Target, cell division protein ZapA from Chitinophagia (possibly one domain of it): MSDNLIDTPENMIPVNILIADRNYRVKISPKDEEAVRKTAALINQKMVEFKSMYAGSDTQDYISMVLLWFTTEQQQNGQKLYELESIQAQIDSMTTAIDKVLVNTNL

Starting binder, a 116-residue nanobody (VHH), numbered sequentially along its chain: EVQLQASGGGLVQAGGSLRLSCAASRSVSDMVSLGWYRQAPGKQRELVASIYFNDGTLYPDSVKGRFAISRDNAENTVYLQMNSLKPEDTAVYYCNTVDEYDNSFWGQGTQVTVSS

The predicted pose of the binder on its target:
Amino acid sequence: MSDNLIDTPENMIPVNILIADRNYRVKISPKDEEAVRKTAALINQKMVEFKSMYAGSDTQDYISMVLLWFTTEQQQNGQKLYELESIQAQIDSMTTAIDKVLVNTNL
Amino acid sequence: EVQLQASGGGLVQAGGSLRLSCAASRSVSDMVSLGWYRQAPGKQRELVASIYFNDGTLYPDSVKGRFAISRDNAENTVYLQMNSLKPEDTAVYYCNTVDEYDNSFWGQGTQVTVSS
């Protein structure tokens, strides 16, 4: 065997991603391809769903609706993450206080 | 190639409940979206509920609070719980899946009839 296995750490591959009615050729890491494809398909499915719910709009209007939905959800997720981290910190503080009492009483 | 089999339709009185099931021939955990649509006679097919790979959901206002979509990844099945049914919910209900390549798969419909 004359071939060497060469580890090339930053190979990017060109892929075609369909968004709405247009293909985009993008270069991505192979490990990211599934996530990128799922995201594009989610965008397209949201457009289908908004077309079903809101007749009489053009493609730009639907793209704008999907953009607003996504950015609003991203803002809500950021707020939820902050709230969860605050609650976790409170739980950790309570756990520490309980452990301190148990150690001091020699259970 | 995903085969979908919808079931659970029938005749129900207004105010009643039904649970629709959609069995898939392939894992539903890998699908981008899973959904239910309905079509009444003389009307266009309309969205009823969607659930996404991130467990987000979407409902039109006409069914929000009355219908709930869910999935069971172990059973490869999608459900639609329909409560507080109204005569205007009468339609053929179809389940749908979409994969990461934008391939859309549809089941055969199941008739839901809500009598007053």

The site is a helical stretch of the target from Glu33 to Met53, together with Leu18 on a strand. Basic Arg37 and Lys38 lie at one end, followed by nonpolar Ala41 and Leu42, a polar group of Asn44, Gln45, Lys46 and Glu49, and finally Met53. The nanobody meets this surface with all three CDR loops and framework residues Tyr37, Leu47 and Pro60.

All structures and effects on binding described here are predictions, presumably reasonable ones, and none has been measured. Each round is compared with the parent sequence, the best design up to that point.

## Round 1: Tyr52Leu

With Tyr52Leu in CDR2, the modelled interface deteriorates. The parent's tyrosine lies against target Leu42, Lys46 and Glu49 and hydrogen-bonds to the charged pair. Leucine cannot form such bonds, which may explain why the variant has no reliable predicted placement.

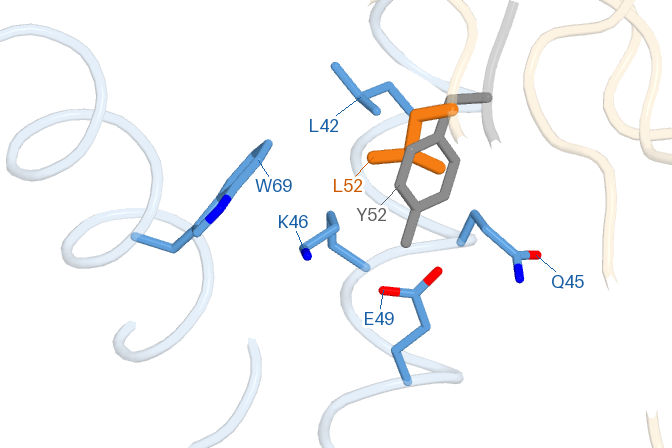
Tyr52Leu near target Leu42, Lys46 and Glu49, with the old side chain gray, the new one orange and target residues blue. The close-ups each come from a single predicted structure, whose polar contacts are dashed; the discussion ignores those that don't recur across predictions.

## Round 2: Tyr52Gln

Tyr52Gln leaves the modelled interface about level, and tyrosine stays. Glutamine touches target Leu42, Lys46 and Trp69 but lacks the tyrosine's hydrogen bonds. Binder Ser33 now bonds to Glu49 and touches Gln45, and binder Leu58 reaches Phe50, while contacts with Arg37 and Lys38 thin out. These gains and losses appear to cancel.

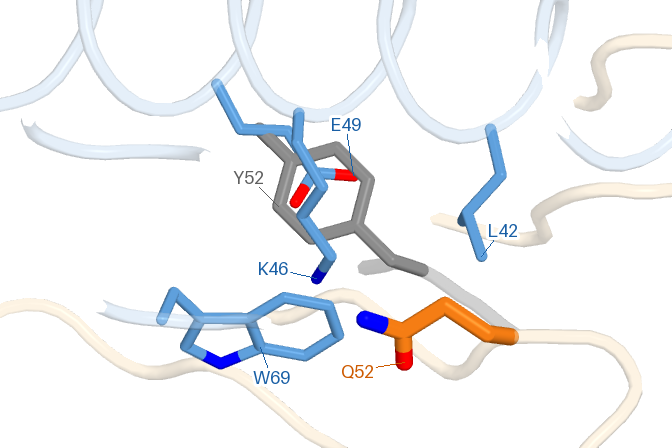
Tyr52Gln with target Leu42, Lys46, Glu49 and Trp69.

## Round 3: Leu58Ile

Leu58Ile in CDR2 makes no appreciable difference to the modelled interface and is not kept. The side chain still rests on target Met53 and exchanges Glu49 for Phe50, apparently an even trade between hydrophobic residues of equal size.

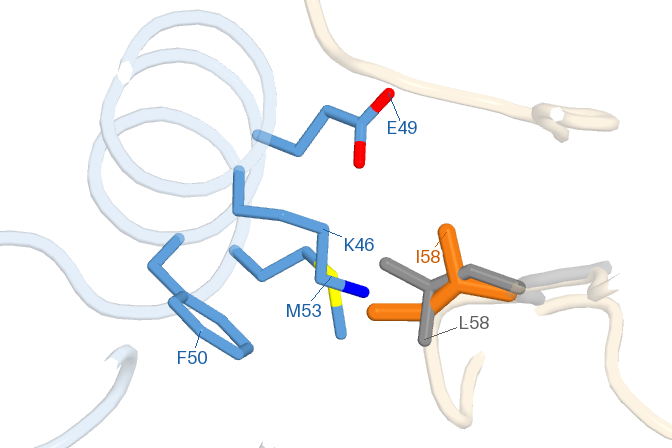
Leu58Ile beside target Glu49, Phe50 and Met53.

## Round 4: Tyr52Phe

When Tyr52Phe is introduced, the modelled interface deteriorates. The variant cannot be positioned with confidence, although it lacks only the hydroxyl that bonded to target Lys46 and Glu49. Together with the leucine and glutamine results, this suggests that polarity matters more here than an aromatic ring alone.

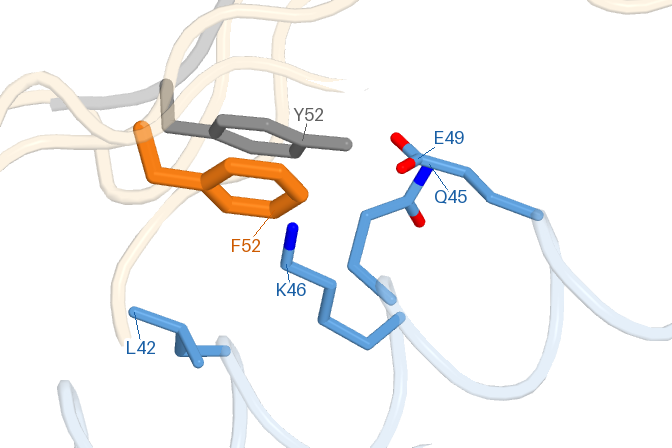
Tyr52Phe among target Leu42, Gln45, Lys46 and Glu49.

## Round 5: Leu58Phe and Asp102Asn

Leu58Phe is combined with Asp102Asn in CDR3, and the modelled interface improves. Phe58 covers target Glu49 and Met53 as leucine did, with a broader surface. Asn102 keeps the hydrogen bond to target Asn44 and the contact with Ala41, and also reaches Leu18, where a neutral amide may sit more easily than a carboxylate.

Binder Ser33 gains contact with Gln45. In the framework, Tyr37 loses its bond to Gln45, and Leu47 loses its backbone bond to Ser52 and its contact with Met53. Neither substitution can be credited separately, and both enter the parent sequence.

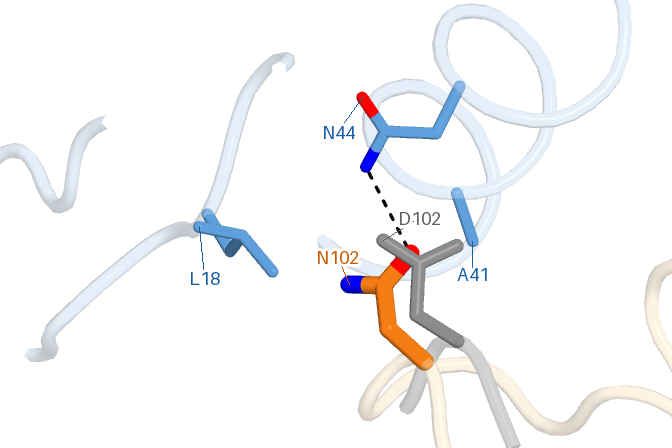
Asp102Asn with target Leu18, Ala41 and Asn44.

## Round 6: Phe58Arg

Phe58Arg causes the modelled interface to deteriorate sharply. Arginine might in principle pair with target Glu49, but no dependable binding arrangement emerges. Hydrophobic cover for Met53 probably counts for more at this position than a complementary charge.

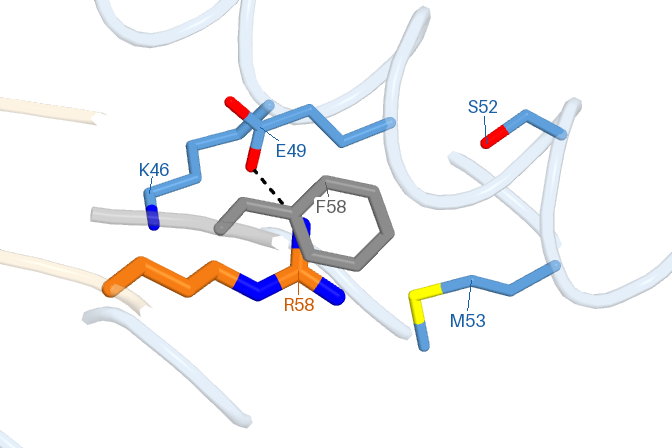
Phe58Arg near target Glu49, Ser52 and Met53.

## Round 7: Ser33Gln

After Ser33Gln in CDR1, the modelled interface is essentially unchanged, so serine remains. Both neutral, polar side chains touch target Gln45, and the extra length finds no further partner. Binder Glu100 also comes close to the like-charged target Glu34, which could offset any benefit.

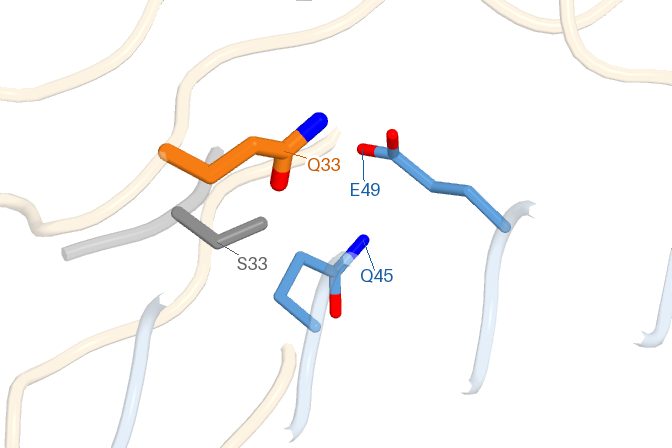
Ser33Gln beside target Gln45 and Glu49.

## Round 8: Ser33Arg and Phe53Tyr

Under Ser33Arg together with Phe53Tyr in CDR2, the modelled interface deteriorates greatly. In the parent, Ser33 touches target Gln45 and Phe53 lies on Lys38 and Leu42; the variant's position is uncertain. A bulky charge at 33 or a hydroxyl near Leu42 could be responsible, and the pair cannot distinguish them.

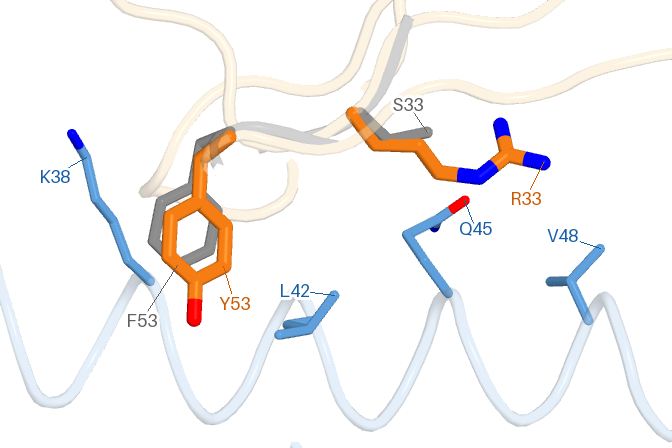
Phe53Tyr and Ser33Arg near target Lys38, Leu42, Gln45 and Val48, with the variant laid onto the earlier design's pose.

## Round 9: Ser33Asp

Ser33Asp alone makes the modelled interface deteriorate severely. The prediction no longer settles on a trustworthy complex. Since the larger glutamine is tolerated against target Gln45, charge is a likelier cause than size, perhaps through the cost of burying a carboxylate not far from target Glu49.

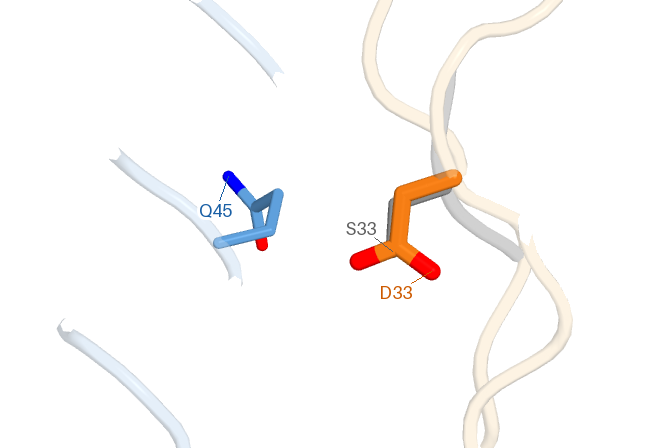
Ser33Asp next to target Gln45.

## Round 10: Phe53Leu and Phe58Trp

With Phe53Leu and Phe58Trp, the modelled interface deteriorates steeply. The first removes the ring lying on target Lys38 and Leu42, and the second enlarges the ring over Glu49 and Met53. Without a credible docked structure, this round cannot say which change does the damage.

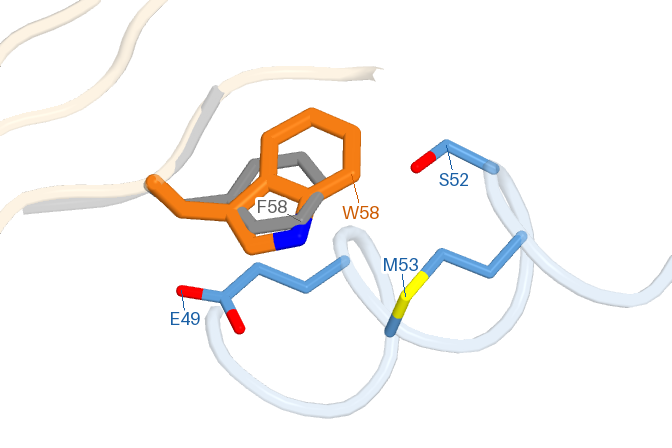
Phe58Trp near target Glu49, Ser52 and Met53, with the variant laid onto the earlier design's pose.

## Round 11: Tyr52Pro

Tyr52Pro is introduced, and the modelled interface deteriorates drastically. In this parent, tyrosine spans target Leu42, Gln45, Lys46 and Glu49 and hydrogen-bonds to Glu49. Proline offers neither that reach nor a donor and may distort CDR2, consistent with the absence of a reliable placement.

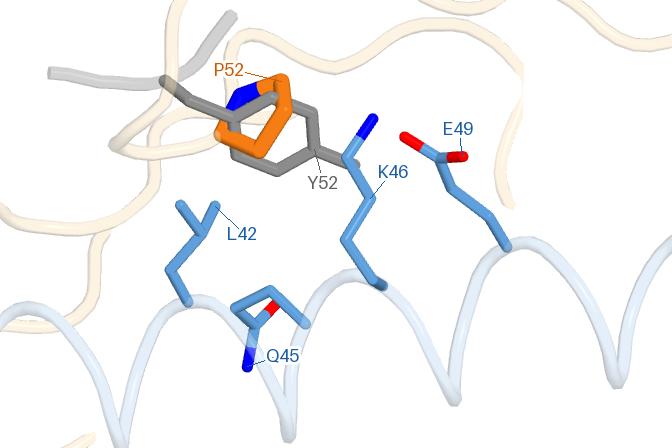
Tyr52Pro among target Leu42, Gln45, Lys46 and Glu49, with the variant laid onto the earlier design's pose.

## Round 12: Ser33Gly

On making Ser33Gly, the modelled interface deteriorates. Serine's contact with target Gln45 disappears, and glycine holds no consistent contact of its own. The position seems to need a side chain, with neutral, polar ones serving best among those tried.

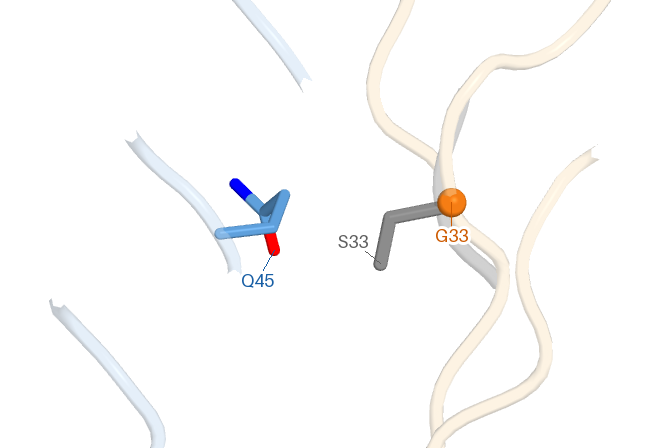
Ser33Gly beside target Gln45.

## Round 13: Tyr52His

Following Tyr52His, the modelled interface improves, and histidine joins the parent sequence. It keeps the contact with target Leu42 and the hydrogen bond to Glu49, while giving up the packing against Gln45, Lys46 and Glu49. The contacts alone do not explain the gain. A compact polar ring may simply fit the space better while still satisfying the carboxylate.

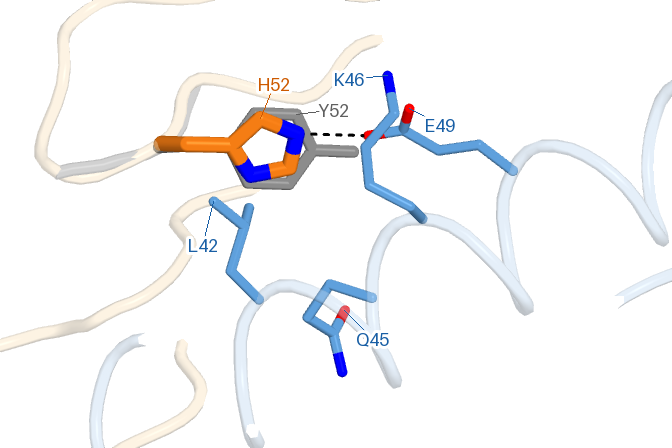
Tyr52His with target Leu42, Gln45, Lys46 and Glu49.

## Round 14: Asn102Gly

Asn102Gly is substituted, and the modelled interface deteriorates. Asparagine lies against target Leu18 and Ala41 and bonds to Asn44, whereas glycine maintains none of these interactions. The amide side chain evidently helps to hold CDR3 against the target.

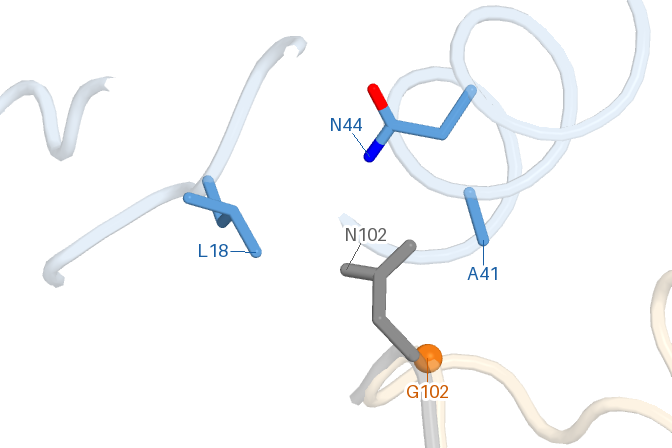
Asn102Gly near target Leu18, Ala41 and Asn44.

## Round 15: Asn54Tyr and Asn102Gly

Pairing Asn54Tyr in CDR2 with Asn102Gly makes the modelled interface deteriorate markedly. Asn54 only grazes target Leu42, while tyrosine settles against Leu42 and Trp69. Gly102, however, merely brushes Ala41, and binder Glu100 loses target Arg37. The decline exceeds that for Asn102Gly alone, so in this background the added packing brings no rescue and may pull the binder out of position.

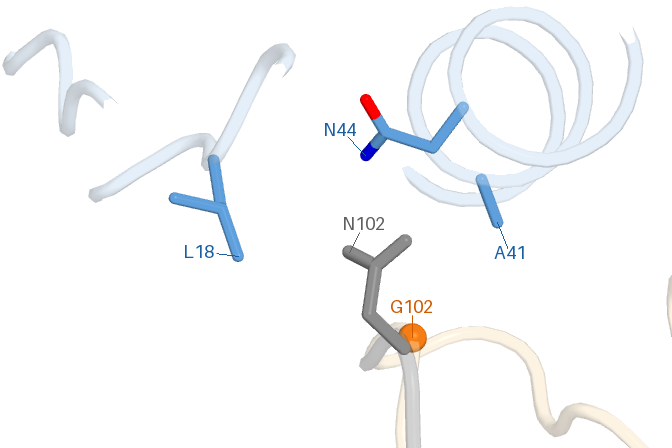
Asn102Gly with target Leu18, Ala41 and Asn44.

## Round 16: Phe58Trp

With Phe58Trp by itself, the modelled interface holds steady, and phenylalanine is retained. Tryptophan covers the same target residues, Glu49 and Met53, so the larger ring fits without evident benefit. This points to Phe53Leu as the likelier problem in round 10, although position 52 has changed since then.

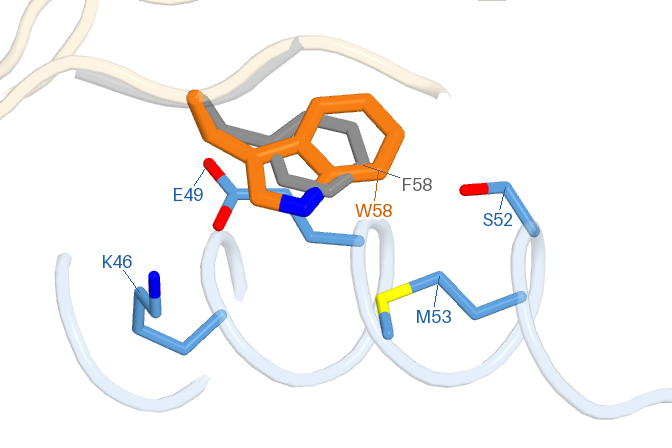
Phe58Trp near target Glu49, Ser52 and Met53, with the old binder laid onto the new pose.

## Round 17: Ser50His

Ser50His is made in CDR2, and the modelled interface improves. Serine offers only a hydrogen bond to target Glu49. Histidine preserves it, bonds to Gln45 as well, and packs against Gln45, Val48 and Glu49. The ring appears to fill unused space while satisfying the polar groups around it, and it is carried into the parent sequence.

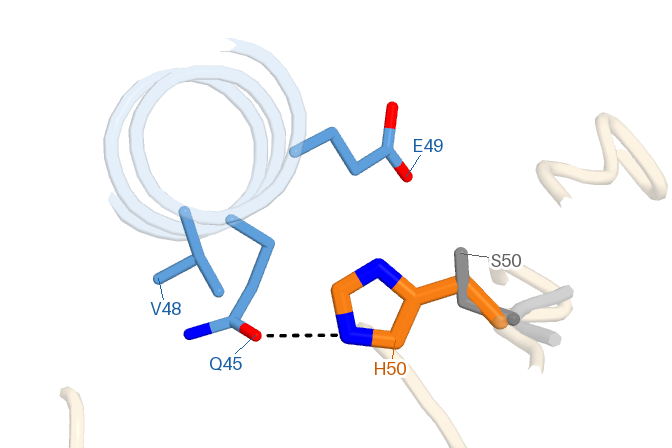
Ser50His with target Gln45, Val48 and Glu49.

## Round 18: His50Phe

Once His50Phe is applied, the modelled interface deteriorates heavily. Phenylalanine still touches target Val48 and Glu49, but the hydrogen bonds to Gln45 and Glu49 are gone, as is the packing on Gln45. Binder Asn102 also shifts its packing from Ala41 to Asn44. Since even serine bonds to Glu49, hydrogen bonding seems more important here than bulk.

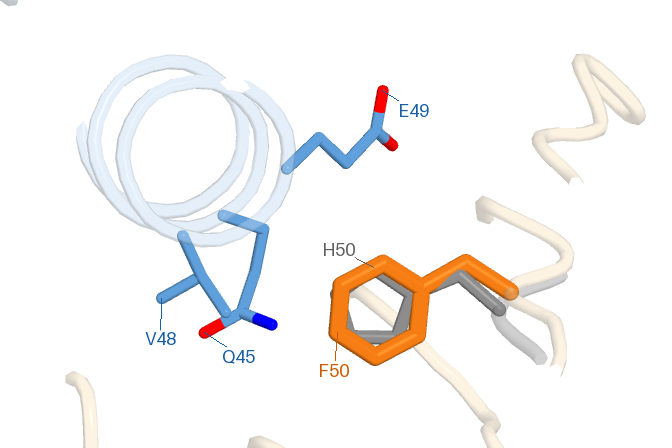
His50Phe with target Gln45, Val48 and Glu49.

## Round 19: Val32Ile and Phe58Leu

With Val32Ile in CDR1 and Phe58Leu, the modelled interface deteriorates substantially. The parent's Val32 nestles among target Lys38, Ala41 and Leu42, and Phe58 covers Glu49 and Met53; the variant has no convincing placement. Leucine at 58 was workable in the starting design, which hints at crowding by isoleucine, but the two effects are not separated.

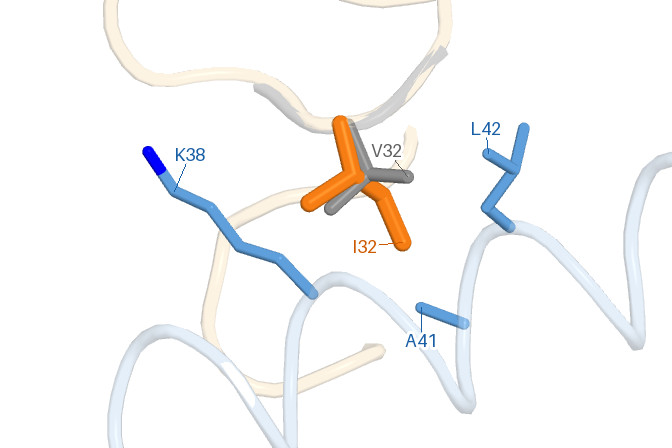
Val32Ile near target Lys38, Ala41 and Leu42, with the variant laid onto the earlier design's pose.

## The resulting design

The best design is that of round 17, carrying Ser50His, Tyr52His, Leu58Phe and Asp102Asn. Its modelled interface is greatly improved over the start, though it is predicted with only moderate confidence.

Final sequence: EVQLQASGGGLVQAGGSLRLSCAASRSVSDMVSLGWYRQAPGKQRELVAHIHFNDGTFYPDSVKGRFAISRDNAENTVYLQMNSLKPEDTAVYYCNTVDEYNNSFWGQGTQVTVSS

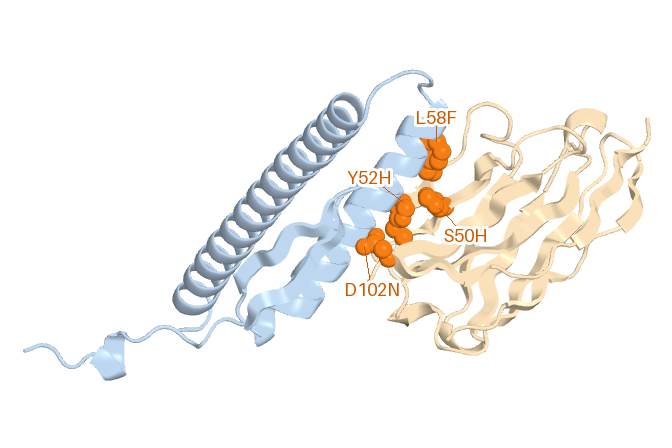
The whole final complex, with the target pale blue, the binder pale orange and side chains that differ from the start as orange spheres.

## What the target wants from a binder

At the centre of the site, the predictions favor polar side chains facing target Gln45 and Glu49. Histidine does best at both binder positions 50 and 52, hydrogen-bonding to Glu49 while its ring packs against the helix. Neighbouring position 33 is best served by a neutral, polar residue such as serine or glutamine against Gln45.

On the flanks, the predictions favor hydrophobic cover: phenylalanine or tryptophan at binder position 58 over target Met53, and Val32 and Phe53 against Lys38 and Leu42. The evidence for keeping the last two comes only from paired substitutions. In CDR3, asparagine at 102 links target Leu18, Ala41 and Asn44, while Glu100 and Tyr101, never varied, rest against the basic end of the site.

The changes to avoid, as modelled, are phenylalanine at 50, nonpolar residues at 52, arginine at 58, aspartate at 33, and glycine at 33 or 102. Added bulk is favored where it also preserves the hydrogen bonds that the polar centre of this target appears to require.